Binder replacements against a lysozyme inhibitor domain protein

The target is a C-type lysozyme inhibitor domain-containing protein from Pseudomonadota, and the sequence shown may be one domain of it.

Target: MKYWILGLSLMVMACSHSVDVKDQASYKCGDQIIRVTVLNDNSMIVRANGIDHVLTKVASPAGEKYEDAVSQVSFTKQDGEFYLGMQGRNYPLCLKIK

Starting minibinder, 88 residues: PSFAEQVEEVIRQLRRAANERDRIAFARAVSAVRHLAAAELERIAQRNPRLARELRRQLAFLYQPEDNRPAHIIRRTEEFLEAWRASQ

Computed backbone of the complex, before any changes:
């Protein structure tokens, strides 16, 4: 895949300059800093305290919620706002870091 | 496949991902270990809650932030499997 993209080189240079690199973003949720990597429509990785958690999408009455019940991590997007849950604690509103 | 065989396969996946420096594959394999172990320990807890608590303590290191290097995670996962085997 990576080498295939390199083979398409002509207008790809211009397209590469305009294409989003990856669905990754960092957030500060109170004192907790996390990095979120979207894998597909139904899963993401949340990295917190140097540990990666694979979250899967679950049913939510509003917005989108991802969780891993085993590691007790959740990430919720609702009305343009982002919320982190870890170890049963609900963190303050997450602010995206650029 | 048996629980031991499933964990052994995930350990191979952890090693492969570490050797290839594939952070996503490594994270997925760690998640697989957590889920396999949680399901097995729930089954054990139905018969022997004390043993399940002891084995859960063997996994506590997976959630500790002090050392999350791949080699450490792999070694501790192998140690867990050995502790599980000794308890069977």
């Amino acid at each position: 895949m990576k080498y295939w993209i390199l083979g398409l080189s002509l207008m790809v240079m211009a397209c590469s300059h305009s294409v989003d690199v990856k669905d990754q973003a960092s957030y500060k949720c109170g004192d907790q800093i996390i990095r979120v990597t979207v894998l597909n429509d139904n899963s993401m990785i949340v990295r917190a305290n140097g540990i990666d958690h694979v979250l899967t999408k679950v049913a939510s009455p509003a917005g989108e919620k991802y969780e891993d019940a085993v590691s007790q991590v959740s990430f919720t997007k609702q009305d343009g706002e982002f919320y982190l849950g870890m170890q049963g604690r609900n963190y303050p509103l997450c602010l995206k870091i650029k | 496949p048996s629980f031991a065989e499933q964990v052994e396969e995930v350990i191979r996946q952890l090693r492969r991902a570490a050797n290839e420096r594939d952070r996503i594959a490594f994270a997925r394999a760690v998640s697989a270990v957590r889920h396999l172990a949680a399901a097995e320990l729930e089954r054990i807890a139905q018969r022997n809650p004390r043993l399940a608590r002891e084995l859960r303590r063997q996994l506590a290191f997976l959630y500790q932030p002090e050392d999350n290097r791949p080699a450490h995670i792999i070694r501790r996962t192998e140690e867990f499997l050995e502790a599980w085997r000794a308890s069977q």

The target's site spans strand residues Leu39, Ile45, Arg47, Ile51, Asp52, His53, Val54 and Asp68, and loop residues Val21, Asn49, Gly50, Val70 and Ser71. All structures here are computer models, and their effects on binding are predicted rather than measured. Each mutant is made from, and compared with, the best design so far, called the parent. Replacements are always in the binder.

Mutant 1. What is the predicted net effect of p.Ala27His on binding? Result: a large loss. Ala27, in binder helix 2, lies against target Asp52. Histidine meets target Ile45 and Val54 instead, and the binder docks differently, suggesting that the original arrangement has no room for a ring.

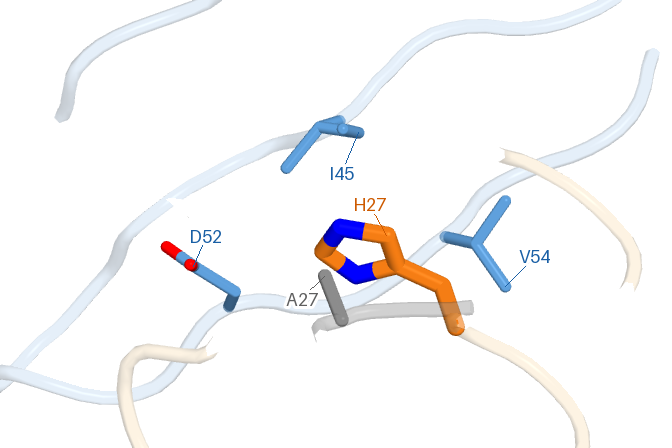
p.Ala27His with target Ile45, Asp52 and Val54; close-ups show the old side chain in gray, the new one in orange and target residues in blue. These views use one predicted model apiece and draw its polar contacts as dashes; the text goes by what most predictions agree on, which may be fewer bonds.

Mutant 2. Is p.Asn68Leu expected to retain less affinity than the parent? Result: yes, far less. Asn68, in a binder loop, hydrogen-bonds to the backbone of target Gly50. Leucine's side chain cannot form that bond, which may explain why the mutant has no reliable modelled placement.

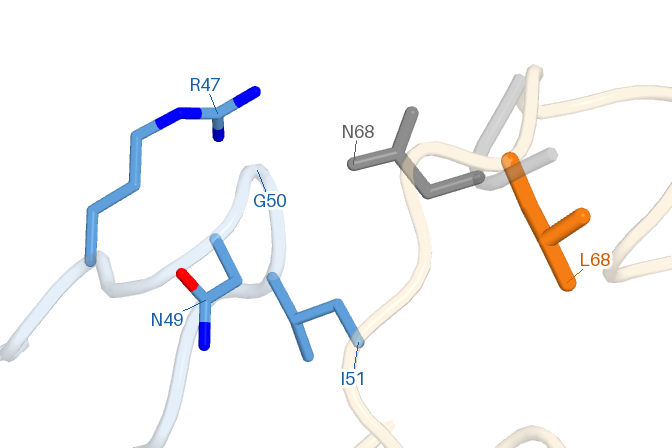
p.Asn68Leu with target Arg47, Asn49, Gly50 and Ile51.

Mutant 3. Is p.Gln64Ser predicted to be the better binder? Result: yes, and it becomes the parent. Both glutamine and serine at this loop position only graze target Ile51, so the contacts do not explain the gain.

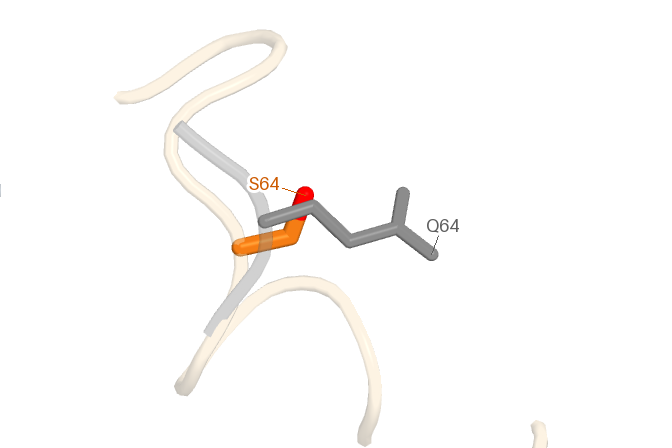
p.Gln64Ser, with no target residue near enough to be drawn.

Mutant 4. Does p.Arg28Asp+p.Arg34His weaken or strengthen the modelled association? Result: it weakens it greatly. In helix 2 of the parent, Arg28 brushes target Leu39, Asn40, Ser43 and Val54, while Arg34 hydrogen-bonds to the backbone of target Asp52. The mutant finds no dependable docking. Histidine may be too short for that bond, and aspartate may suit the partly hydrophobic patch poorly, but their effects cannot be separated.

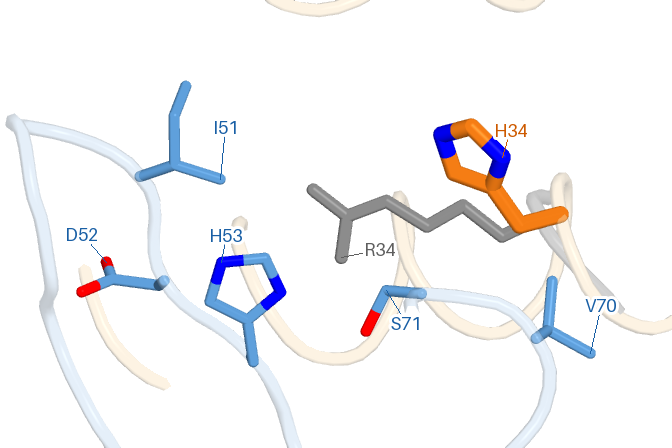
p.Arg34His with target Ile51, Asp52, His53, Val70 and Ser71.

Mutant 5. Does p.Ile24Val+p.Ser31Gly+p.Leu62Met+p.Asn68Gln clear the bar of matching the parent's predicted binding? Result: no, it falls far short. The parent's Ile24 rests on target Leu39 and Ile45, Ser31 rests on target Val54, Leu62 in helix 3 skims target Ile51, and Asn68 bonds to target Gly50. The mutant cannot be placed with confidence. Two packing side chains shrink and a bonding one lengthens, so several causes are plausible.

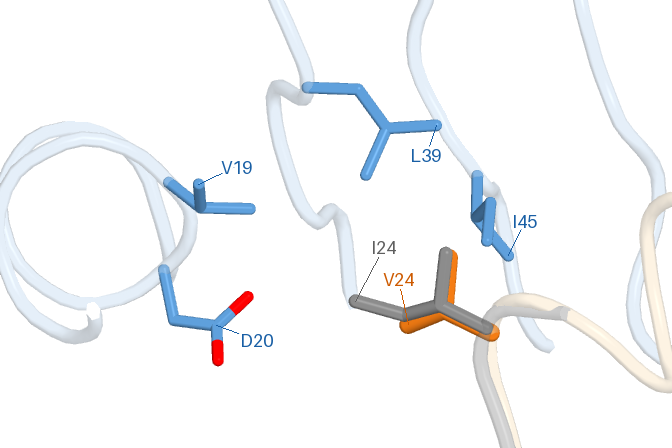
p.Ile24Val with target Val19, Asp20, Leu39 and Ile45.

Mutant 6. Before it goes on an order sheet, is p.Arg28His+p.Arg34Gln+p.Leu62Met+p.Ser64Gly expected to hurt binding? Result: yes, severely. Binder positions 28, 62 and 64 make only glancing contacts in the parent, and how the mutant docks is uncertain. Losing the bond from Arg34 to target Asp52 is a reasonable suspect, though four simultaneous changes cannot establish it.

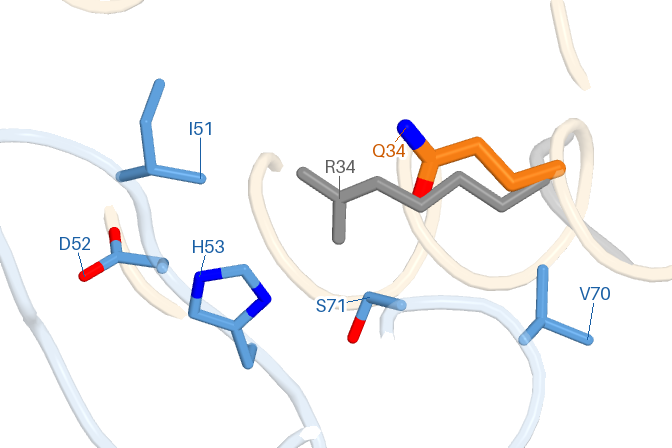
p.Arg34Gln with target Ile51, Asp52, His53, Val70 and Ser71.

Mutant 7. What net effect on binding is computed for p.Ala27Leu? Result: a large loss. Alanine's methyl group fits against target Asp52, whereas leucine yields no convincing complex. Since a nonpolar side chain fares as poorly as histidine, size is the likely problem.

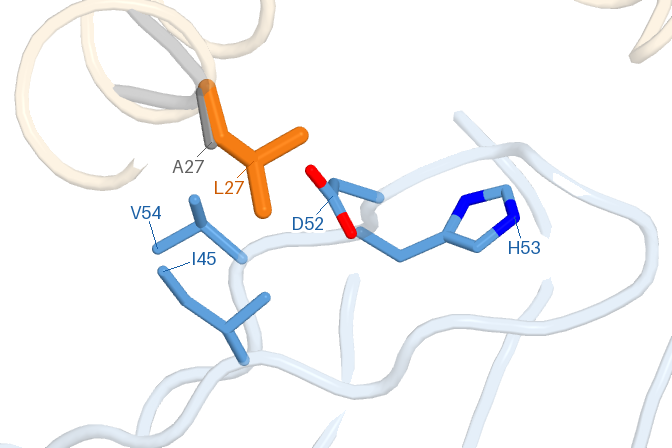
p.Ala27Leu with target Ile45, Asp52, His53 and Val54.

Mutant 8. Does p.Ile24Val+p.His35Tyr retain less predicted affinity than the parent? Result: yes, much less. His35, in binder helix 2, hydrogen-bonds to target Asp68 and leans on target Val70. The longer tyrosine may not manage both, and valine offers less surface to target Leu39 and Ile45. With no trustworthy docking for the mutant, either or both could be responsible.

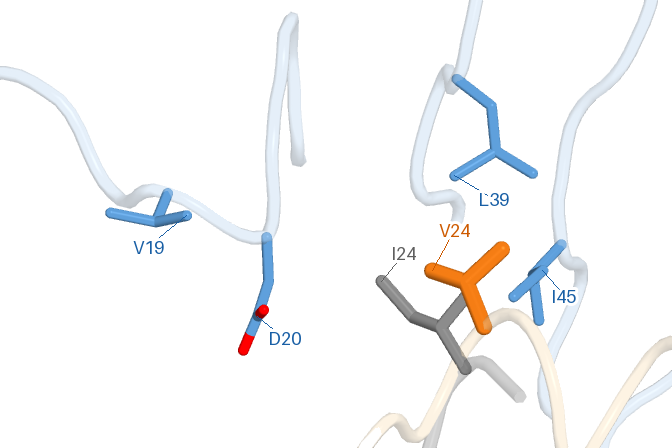
p.Ile24Val with target Val19, Asp20, Leu39 and Ile45.

Mutant 9. Is p.Pro65Asn predicted to bind better than the parent? Result: no, far worse. In the parent's loop, Pro65 sits against target Ile51. Asparagine trades this contact for a hydrogen bond to the backbone of target Asn49. An added hydrogen bond is therefore no guarantee of a predicted gain.

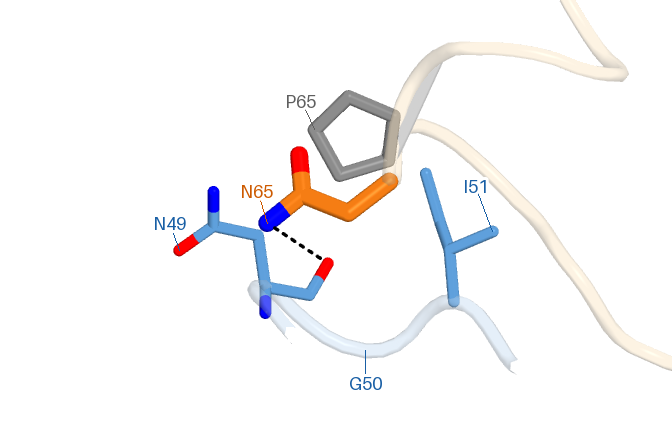
p.Pro65Asn with target Asn49, Gly50 and Ile51.

Mutant 10. Is p.Ser31Met+p.Asn68Glu expected to weaken or strengthen the association? Result: to weaken it sharply. The parent's contacts with target Val54 and Gly50 give way to an uncertain placement. Methionine may crowd Val54, and charged glutamate cannot donate a hydrogen bond as asparagine does, but neither is tested alone.

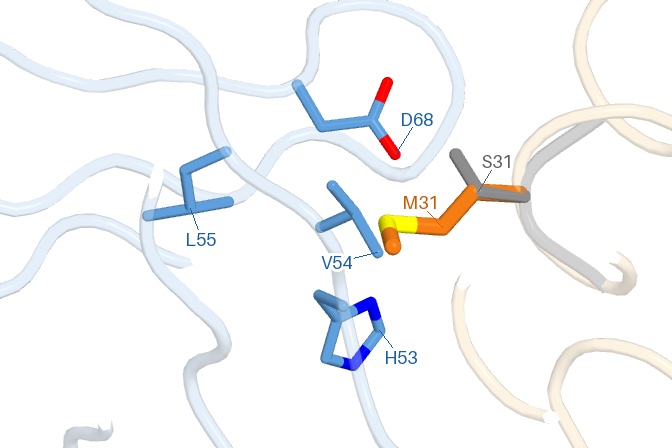
p.Ser31Met with target His53, Val54, Leu55 and Asp68.

Mutant 11. Is p.Ala27Tyr+p.Arg34Leu predicted to bind at least as well as the parent? Result: no, it misses by a wide margin. Both original residues engage target Asp52, Ala27 by packing and Arg34 through a hydrogen bond. No credible complex emerges with tyrosine adding bulk and leucine unable to make that bond. This fits the earlier losses at both positions without apportioning blame.

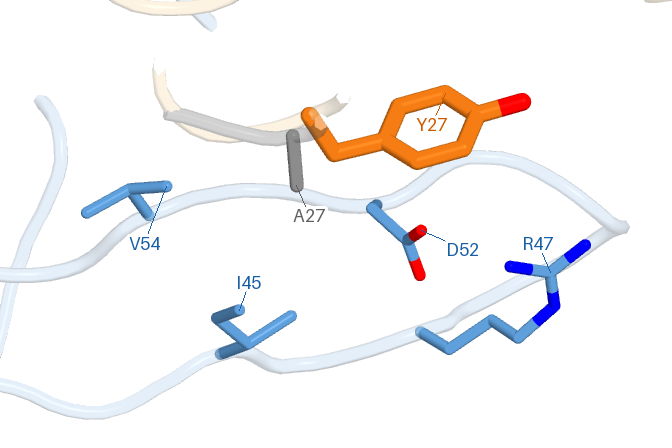
p.Ala27Tyr with target Ile45, Arg47, Asp52 and Val54.

Mutant 12. Would ordering p.Pro65Asp mean a predicted cost in binding? Result: yes, binding is expected to suffer, though less than with asparagine. Aspartate lies against target Gly50, where proline lay against target Ile51. The two losses suggest that these polar side chains suit this part of the loop poorly.

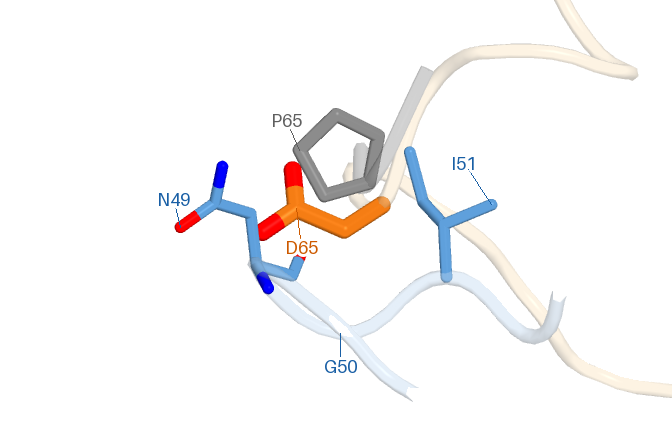
p.Pro65Asp with target Asn49, Gly50 and Ile51.

Mutant 13. What is the modelled net effect of p.Arg28Phe+p.Pro65Gly on binding? Result: a gain, and this mutant becomes the parent. Phenylalanine settles onto target Leu39 and Val54, which arginine only brushed, and an aromatic ring plausibly suits that hydrophobic pair. Glycine gives up proline's packing and makes just light contact with target Asn49 and Ile51, so close packing on Ile51 appears dispensable here. Neither replacement can be credited alone.

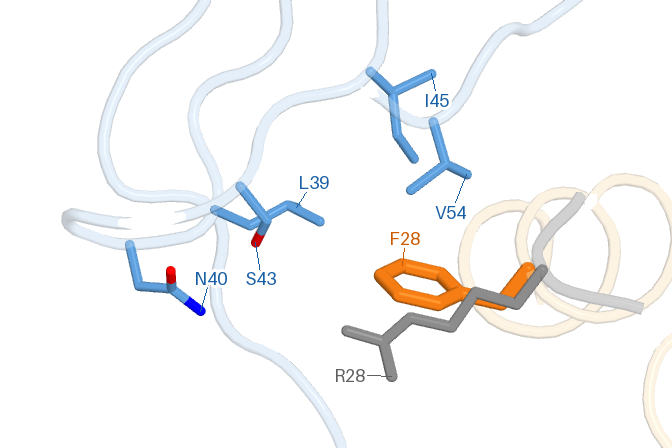
p.Arg28Phe with target Leu39, Asn40, Ser43, Ile45 and Val54.

Mutant 14. Is p.Ser31His+p.Ala38Gly computed to retain less affinity than the parent? Result: yes, far less. Histidine keeps serine's contact with target Val54, but glycine loses the contact that Ala38, in helix 2, makes with target Val70. That loss, glycine's tendency to loosen helices or histidine's bulk could each contribute.

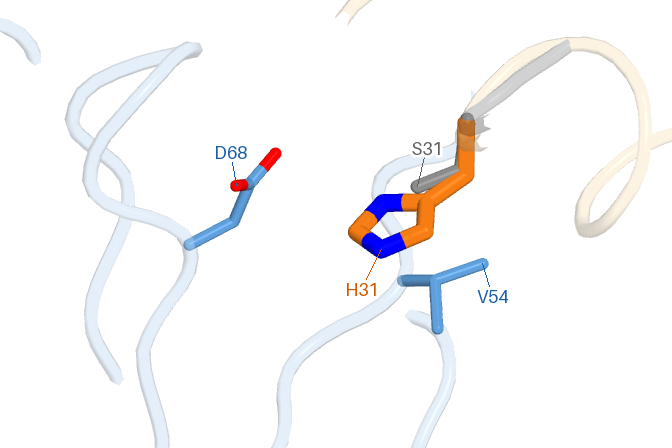
p.Ser31His with target Val54 and Asp68.

Mutant 15. Is p.Asn68Lys predicted to be the better binder? Result: no, it is much worse. Lysine still touches target Gly50, but the hydrogen bond disappears and the binder shifts. Together with the leucine result, this suggests that asparagine's short amide helps hold the loop in position.

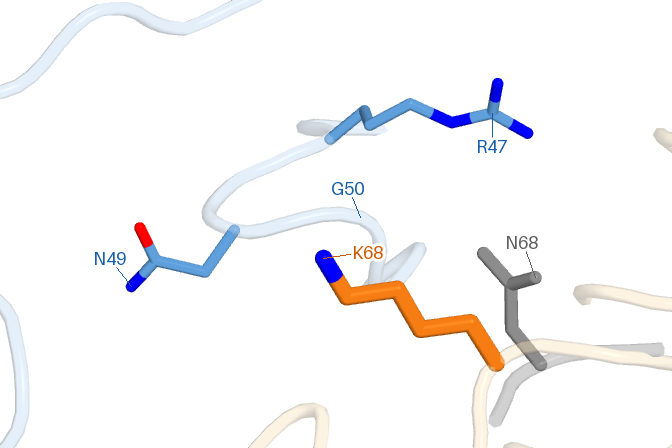
p.Asn68Lys with target Arg47, Asn49 and Gly50.

Mutant 16. Does p.Ser31Asn weaken or strengthen the predicted association? Result: neither, and the parent stays. Asparagine rests on target Val54 as serine does. A backbone-to-backbone hydrogen bond also appears between binder Gly65 and target Asn49, without an evident benefit.

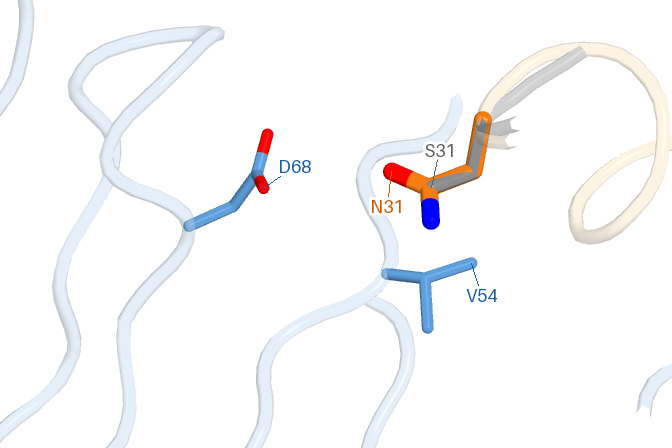
p.Ser31Asn with target Val54 and Asp68.

Mutant 17. Does p.Val10Ala+p.Ser31Asn+p.Arg57Ser+p.His72Ser meet the bar of the parent's predicted binding? Result: yes, it surpasses it and becomes the parent. Asn31 again lies on target Val54, and the bond from binder Gly65 to target Asn49 reappears. Binder positions 10, 57 and 72, in helices 1, 3 and 4, have no lasting target contact before or after. Since p.Ser31Asn alone is neutral, the gain seems to need at least one of the other replacements, for reasons the contacts do not reveal.

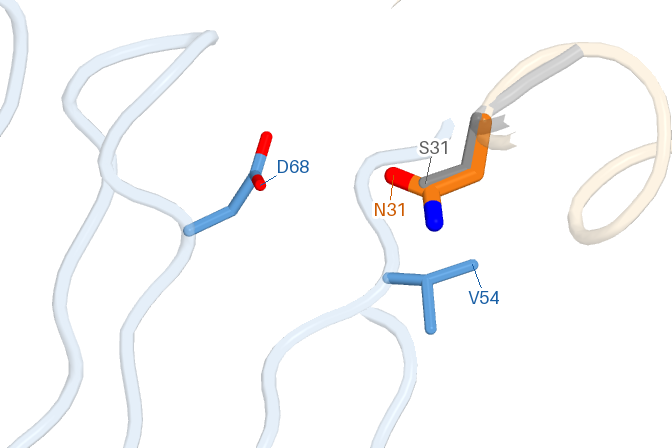
p.Ser31Asn with target Val54 and Asp68.

The best design overall is mutant 17, which carries p.Val10Ala+p.Arg28Phe+p.Ser31Asn+p.Arg57Ser+p.Gln64Ser+p.Pro65Gly+p.His72Ser. It is predicted to bind far better than the starting design, and its interface is modelled with confidence.

Final binder: PSFAEQVEEAIRQLRRAANERDRIAFAFAVNAVRHLAAAELERIAQRNPRLARELRSQLAFLYSGEDNRPASIIRRTEEFLEAWRASQ

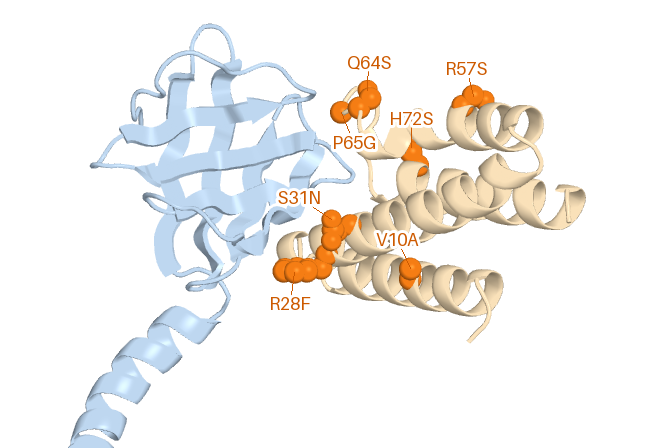
The whole final complex, with the target in pale blue, the binder in pale orange and side chains that differ from the start as orange spheres.

For this target, the predictions favor a binder whose helix 2 carries most of the interface. Hydrophobic Ile24 and Phe28 cover target Leu39, Ile45 and Val54, while small Ala27 and Ala38 fit against target Asp52 and Val70. Position 31 accepts serine or asparagine over target Val54. Long Arg34 bonds to the backbone of target Asp52, and His35 bonds to target Asp68 while touching Val70. Apart from positions 27 and 31, these preferences rest on contacts and combined replacements.

Beyond that helix, the favored binder has Ser64 and Gly65 in its loop, with Gly65 and Asn68 bonding to the backbones of target Asn49 and Gly50, respectively. Binder Tyr63 on target Ser71 is never varied, nor is binder Arg23, which remains near the like charge of target Arg47. The predictions most clearly argue against bulk at binder position 27, asparagine or aspartate at 65, and replacing Asn68. Every mutant that replaces Arg34 is also predicted to bind far worse, although always alongside other changes.